Side-chain changes in a minibinder against a Pseudomonas DUF4440 domain-containing protein

Target sequence: MDHLTQAMLHKDIAQLQALTADNLTYGHSSGKIQNKQEFIADIETGRSGFKTLEMQKQTIIMNGDTALVRNHFSAQAVNSGVEVPTEIENFQVWQKQKGKWLLIGRQAYKF

Starting binder: MSVQEMIEAHQRFVQGHREAFRLFLEANRDNPEFSPEEAEEFREYLTDLINEHQDRLIKSIRQQQ

Computed backbone of the complex, before any changes:
């Protein structure tokens, strides 16, 4: 369930590659949209990341090989070395491919 | 429409509303009658629209099985 959260917190690149689909579209609350390679590179280099990250109020809707996740991110985000308290709404789409659940899409928003 | 295309459409919908909020704040930057409460109300309205778009996306994906 929270394997993605742990991989992001600990910058576990191999796990991030294993949990994300090749066609990933990852949208940040800033408006930036990244593919898989861009998403992983930002975490690997430290340009994006989290000191702490907690998902709250999670709702999961299953339909066959597709899962839709809504939750609230409560985090200490790190953006270019600066820690920022962050409260964002998060929407994820997961797809089961060859027996593995992979993240195919994410979009966050905050106001 | 594929699941991928539906996700990308949602992302564009969110980005458009993000821009609308920014423009709303900019248009009222020097308005003495504009209050933080009005900004909060518009923010809540835009959040509700985003949540409704997500509900439609979920429904559309379920219909495609």
């Amino acid at each position: 369930m929270d394997h993605l959260t742990q991989a992001m917190l600990h910058k576990d690149i191999a796990q991030l590659q294993a949990l994300t689909a090749d066609n990933l579209t990852y949208g940040h609350s800033s408006g930036k949209i990244q593919n898989k390679q861009e998403f992983i590179a930002d975490i690997e280099t430290g340009r994006s990341g989290f000191k702490t990250l907690e998902m709250q109020k999670q709702t999961i809707i299953m339909n066959g090989d597709t899962a839709l996740v809504r939750n609230h991110f409560s985090a200490q985000a790190v953006n270019s070395g600066v820690e920022v308290p962050t409260e964002i709404e998060n929407f994820q789409v997961w797809q089961k491919q060859k027996g593995k659940w992979l993240l195919i899409g994410r979009q966050a928003y905050k106001f | 429409m594929s699941v991928q295309e539906m996700i990308e459409a949602h992302q564009r919908f969110v980005q458009g509303h993000r821009e609308a909020f920014r423009l709303f704040l900019e248009a009222n930057r020097d308005n003495p009658e504009f209050s933080p409460e009005e900004a909060e109300e518009f923010r809540e309205y835009l959040t509700d629209l985003i949540n409704e778009h997500q509900d439609r996306l979920i429904k559309s994906i379920r219909q495609q099985q």

None of these binders was made or assayed, and all structures and binding effects are computed predictions.

1. The first variant gave the binder arginine in place of Ile7, leucine in place of Phe21 and asparagine in place of Arg62. The predicted consequence for complex formation was a large loss. No reliable complex emerged. Ile7, on helix 1, had rested against the target's Val93, Ile104 and Gly105, a nonpolar patch that probably suited a charge poorly. The starting design remained the reference, the best so far.

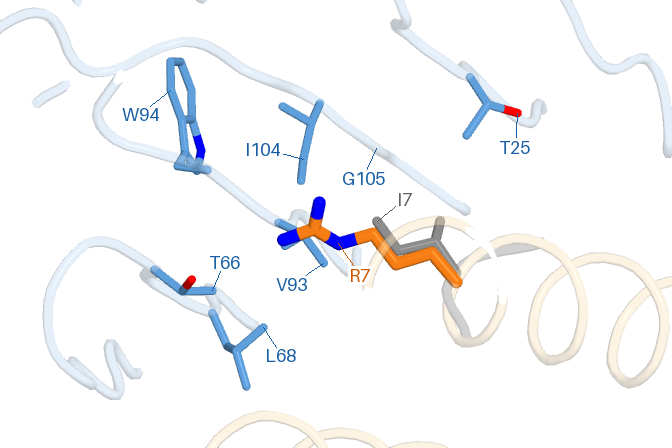
Arginine (orange) in place of Ile7 (gray), overlaid on the earlier pose near target Val93, Ile104 and Gly105 (blue). The close-ups each come from a single predicted structure, whose polar contacts are dashed; the text counts only contacts that most of the models share.

2. Isoleucine in place of both Val3 and Gln4, methionine in place of Glu38 and valine in place of Ile50 left predicted affinity about where it was. Ile4 traded hydrogen bonds to target Asn23 for nonpolar contact with Asn23 and Ile104, perhaps an even exchange. Val50, on helix 2, still met target Tyr109 and Phe111. The reference stood.

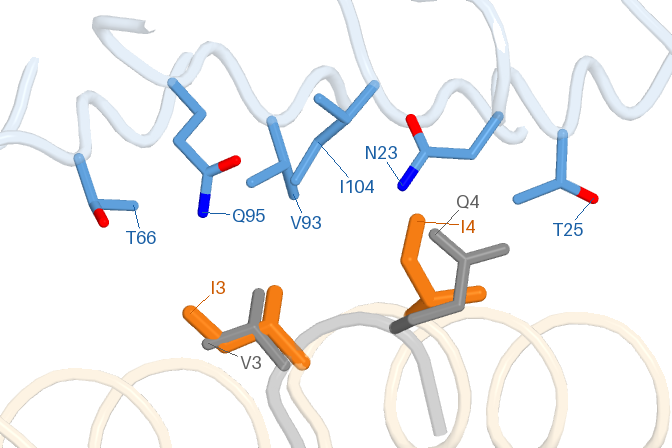
Isoleucine in place of Gln4 and Val3, with target Asn23, Val93 and Ile104.

3. According to the prediction, serine in place of Gln15, leucine in place of Thr47 and isoleucine in place of Gln54 made the binder no better or worse at holding the target. Ser15 let go of target Gly31, and Ile54 could not hydrogen-bond to target Arg70. Closer contact between Leu47 and the target's Tyr109 and Phe111 may have compensated. None was kept.

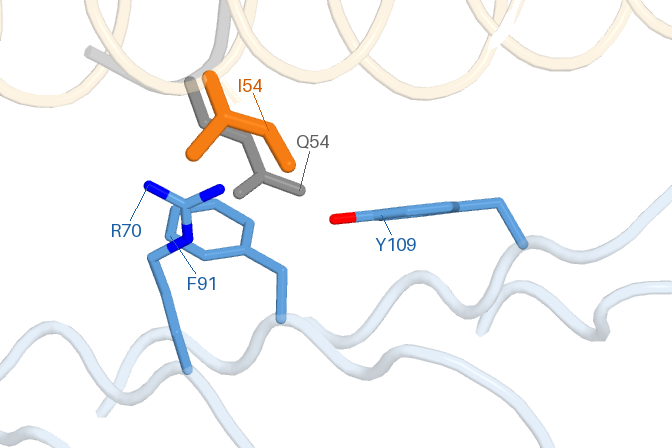
Isoleucine in place of Gln54, with target Arg70, Phe91 and Tyr109.

4. Swapped into the reference, methionine in place of Gln11, histidine in place of Gln15, leucine in place of Thr47 and threonine in place of Ile58 severely impaired predicted binding. The binder could not be placed with confidence. Gln11, in helix 1, had hydrogen-bonded to the target backbone at Thr25 and Arg106. Methionine lacked the necessary amide, making it a plausible culprit.

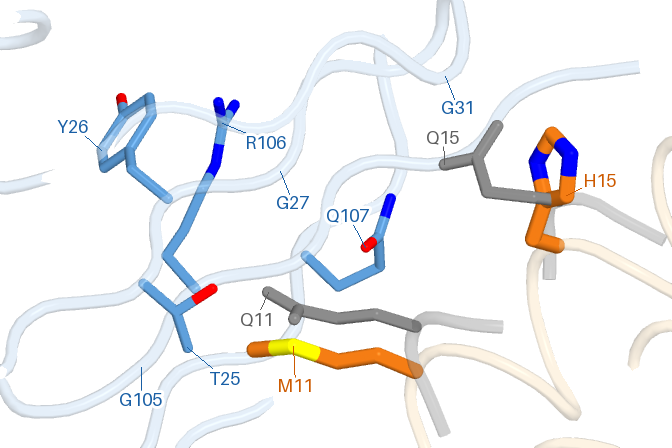
Methionine in place of Gln11 and histidine in place of Gln15, with target Thr25, Gly31 and Arg106.

5. With tyrosine in place of Gln4, isoleucine in place of Arg18 and valine in place of Ile58, predicted binding stayed flat. Ile18 forfeited hydrogen bonds to the target's Ser29–Ser30 loop, while Tyr4 formed them with target Asn23, Gln95 and Gln97, possibly balancing the loss. Val58 preserved contact with target Ile61 and Leu68. The reference was unchanged.

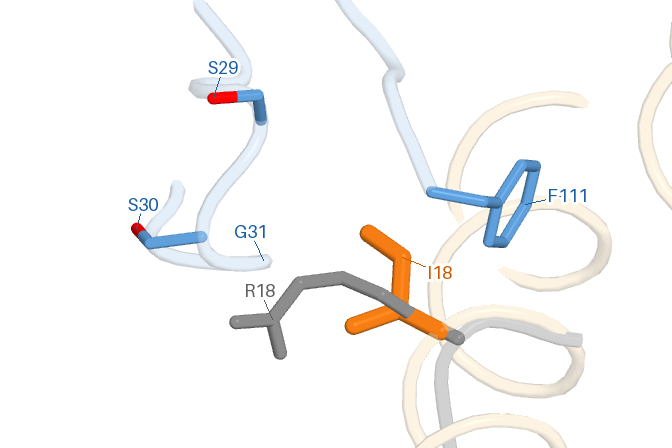
Isoleucine in place of Arg18, with target Ser29, Ser30 and Gly31.

6. Phenylalanine in place of Val3, glycine in place of Gln11, threonine in place of Gln15 and leucine in place of Ile61 brought a steep loss in predicted complex formation. No dependable binding mode was found. Glycine removed the side chain that had bonded to target Thr25 and Arg106, and may also have destabilized helix 1.

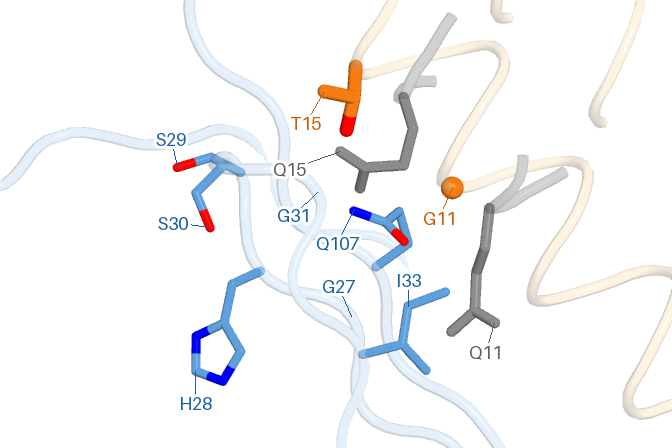
Glycine in place of Gln11 and threonine in place of Gln15, with target Gly31, Ile33 and Gln107.

7. Tryptophan in place of Gln15, isoleucine in place of Phe21, phenylalanine in place of Ile50 and leucine in place of Ile58 greatly weakened predicted affinity. The complex was too uncertain to inspect. Binder Phe21 and Ile50 had both touched target Phe111, so losing one ring and adding another may have spoiled that fit.

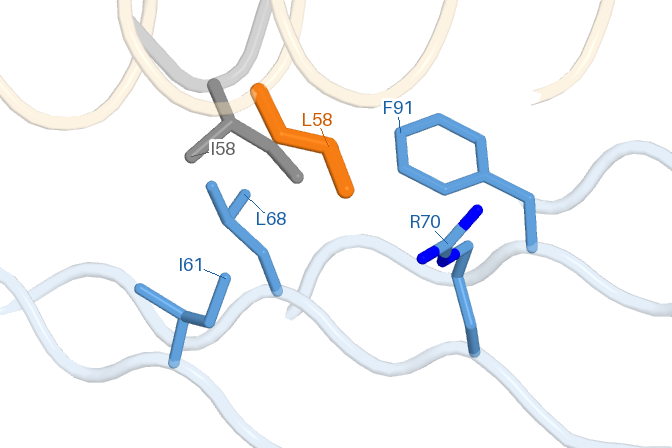
Leucine in place of Ile58, with target Ile61, Leu68, Arg70 and Phe91.

8. By the prediction, glutamine in place of His17, lysine in place of Arg18 and leucine in place of Arg62 made the binder better at holding the target. Lys18 hydrogen-bonded to the target backbone at Ser29 and Lys110, where arginine had used Ser29 and Ser30. Leu62, late in helix 2, kept contact with target Asn63 and added Ile61 and Leu68, natural partners for a hydrophobic residue. Gln17, like histidine, only grazed target Phe111. This variant became the reference.

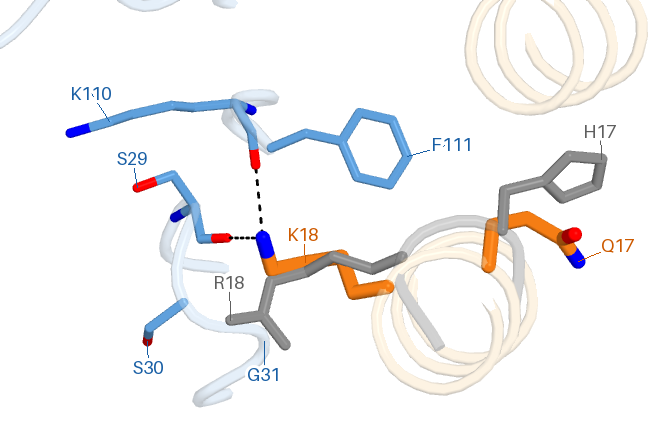
Lysine in place of Arg18 and glutamine in place of His17, with target Ser29, Ser30, Lys110 and Phe111.

9. Introduced into the new reference, leucine in place of Ile7, alanine in place of Val14 and asparagine in place of Leu62 sharply impaired predicted binding. Leu7 lost the target's Thr25 and Ile104, and Ala14 scarcely reached its Gln107 and Tyr109. Asn62 hydrogen-bonded to target Asn63 but abandoned Ile61 and Leu68. Thinner packing along both helices was the likely cost.

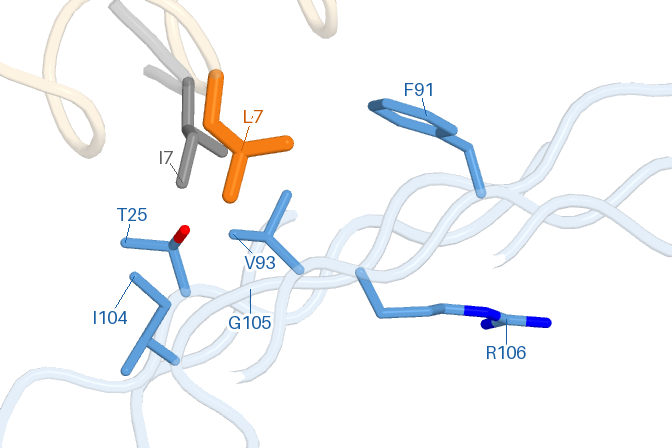
Leucine in place of Ile7, with target Thr25, Val93, Ile104 and Gly105.

10. When the binder carried isoleucine in place of Val3, serine in place of Gln15, glutamate in place of Arg43 and glutamate in place of Asp55, predicted binding fell steeply. No trustworthy arrangement appeared. Ile3 and Ser15 had been tolerated earlier, so suspicion fell on helix 2, where Arg43 had lain against target Phe111 and Asp55 had formed a salt bridge with target Arg70.

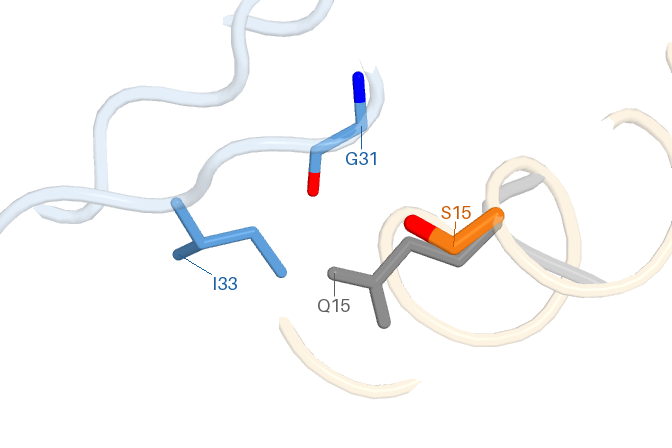
Serine in place of Gln15, overlaid on the earlier pose beside target Gly31 and Ile33.

11. Isoleucine in place of Gln4, tyrosine in place of His10, arginine in place of Gln15 and glutamine in place of Asn51 produced a predicted gain in complex formation. Tyr10 gave up a hydrogen bond to target Tyr109 but retained Gln107 and reached Phe91, perhaps through its larger ring. Arg15 preserved a hydrogen bond to the backbone of target Gly31, Ile4 again met target Ile104, and Gln51 brushed target Arg70 and Tyr109. No change could be credited alone, and all entered the reference.

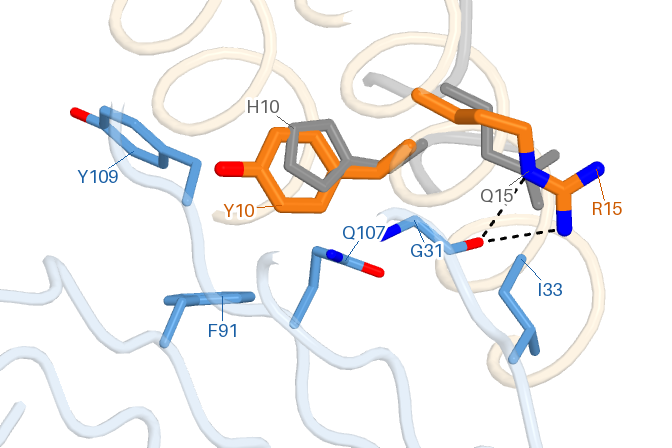
Tyrosine in place of His10 and arginine in place of Gln15, with target Gly31, Phe91 and Gln107.

12. Aspartate in place of Tyr10, lysine in place of Arg15 and glutamate in place of Arg43 weakened predicted affinity severely. Asp10 lost target Gln107 and left a charge beside the nonpolar Phe91, probably a poor match. Lys15 disengaged from target Gly31, and binder Gln11 lost its bond to the backbone of target Thr25. Glu43 still touched target Phe111.

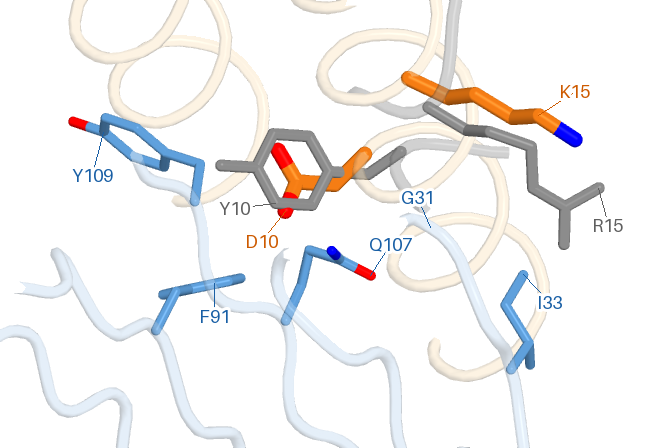
Aspartate in place of Tyr10 and lysine in place of Arg15, with target Gly31, Phe91 and Gln107.

13. The prediction was that asparagine in place of Ile4, methionine in place of Ile50 and methionine in place of Leu62 made the binder much worse at holding the target. Asn4 hardly reached target Asn23 and Ile104. Both methionines kept their predecessors' partners, though their flexibility may have been costly. The contacts did not explain so large a drop.

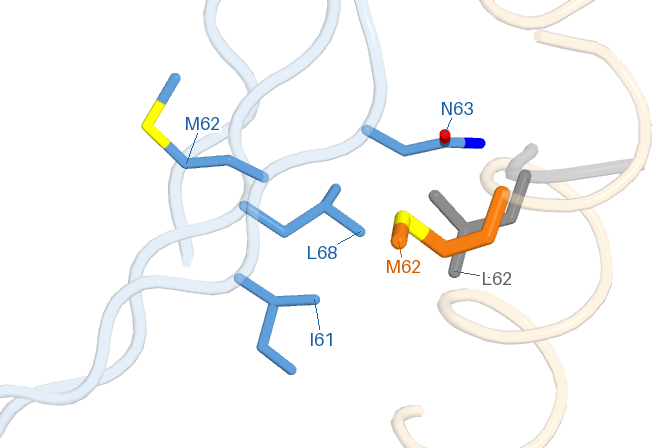
Methionine in place of Leu62, with target Ile61, Asn63 and Leu68.

14. Placed in the reference, lysine in place of both Arg43 and Leu46 and glutamate in place of Gln65 impaired predicted binding. Both lysines still lay against target Phe111. At the binder's tail, Gln65 had hydrogen-bonded to target Asn63 and Thr66, whereas Glu65 made no lasting contact, possibly repelled by the target's nearby Asp65. The variant was set aside.

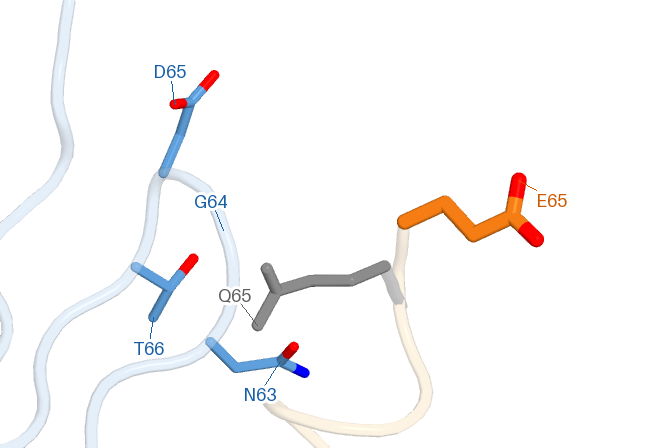
Glutamate in place of Gln65, with target Asn63, Asp65 and Thr66.

15. With tyrosine in place of Gln11, leucine in place of Thr47, methionine in place of Ile58 and histidine in place of Gln65, predicted binding went far down. No convincing complex formed. A bulky ring probably could not reproduce glutamine's bonds to target Thr25 and Arg106. Every replacement of Gln11 had ended this way, though always alongside other changes.

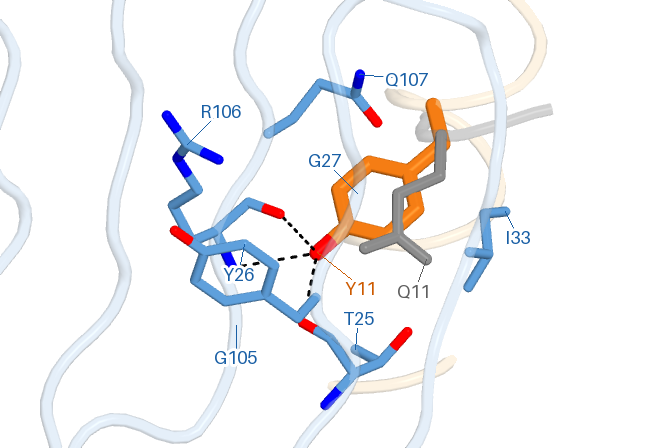
Tyrosine in place of Gln11, with target Thr25, Arg106 and Gln107.

16. For glutamate in place of Gln17, isoleucine in place of Leu46 and histidine in place of Gln54, the predicted result was a large loss in complex formation. The binder's position was unresolved. Leu46 had leaned on target Phe111, and Gln54 had hydrogen-bonded to target Arg70. That bond had been dispensable in variant 3, so the cause remained unclear.

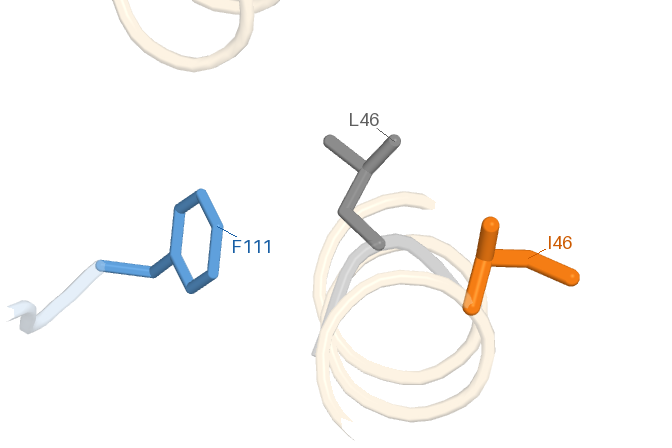
Isoleucine in place of Leu46, overlaid on the earlier pose beside target Phe111.

17. Glutamine in place of Glu8, tryptophan in place of Phe21 and valine in place of Ile50 improved predicted affinity. Each kept its target partners: Thr25 for Gln8, Phe111 for Trp21, and Tyr109 and Phe111 for Val50. Binder Gln17 now settled against Phe111, and binder Arg43 regained a hydrogen bond to that residue's backbone. A larger ring paired with a smaller aliphatic side chain may have enclosed Phe111 better. All were kept.

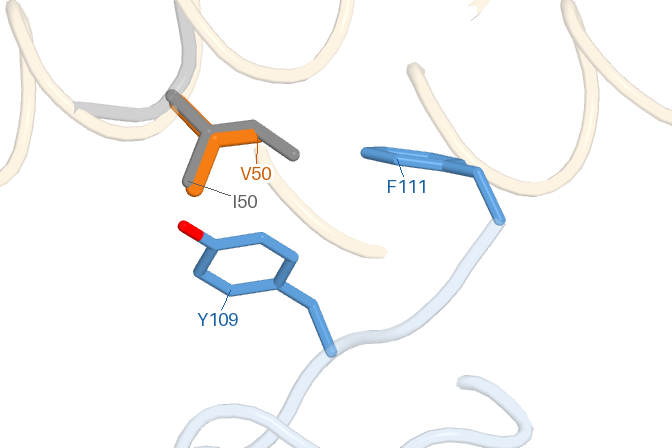
Valine in place of Ile50, with target Tyr109 and Phe111.

Variant 17 was the best design overall. It combined the changes from variants 8, 11 and 17 and was predicted to bind far better than the starting design.

Final binder: MSVIEMIQAYQRFVRGQKEAWRLFLEANRDNPEFSPEEAEEFREYLTDLVQEHQDRLIKSILQQQ

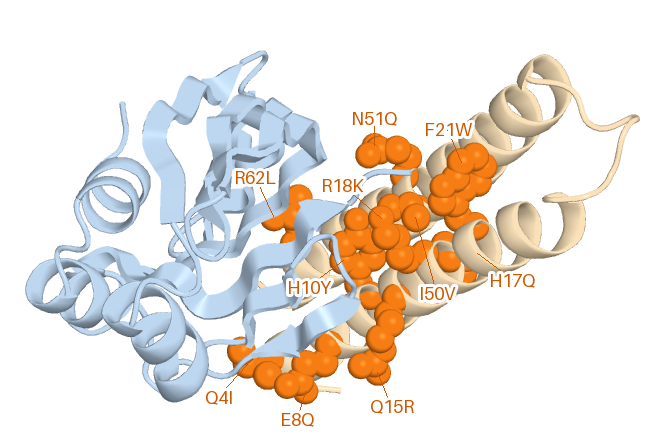
The final complex, with the target pale blue, the binder pale orange and side chains that differ from the start as orange spheres.

On binder helix 1, the predictions favored glutamine at position 11 to bond with the target backbone at Thr25 and Arg106, and isoleucine at 7 against target Val93, Ile104 and Gly105. They also favored valine at 14 and tyrosine at 10 beside target Gln107, and long polar side chains at 15 and 18 near target Gly31 and Lys110. Position 4 tolerated several residues.

Around target Phe111, the favored arrangement was an aromatic ring at binder position 21, arginine at 43, leucine at 46 and valine or isoleucine at 50. Further along helix 2, it was Asp55 paired with target Arg70, and aliphatic residues at 57, 58, 61 and 62 over target Phe91, Leu68 and Val93.

Because changes always came in groups, the warnings are inferences. The predictions argued against replacing binder Gln11 or Ile7, removing the ring at 21, trimming Val14, putting phenylalanine or methionine at 50, and placing acidic residues at 10, 43 or 65.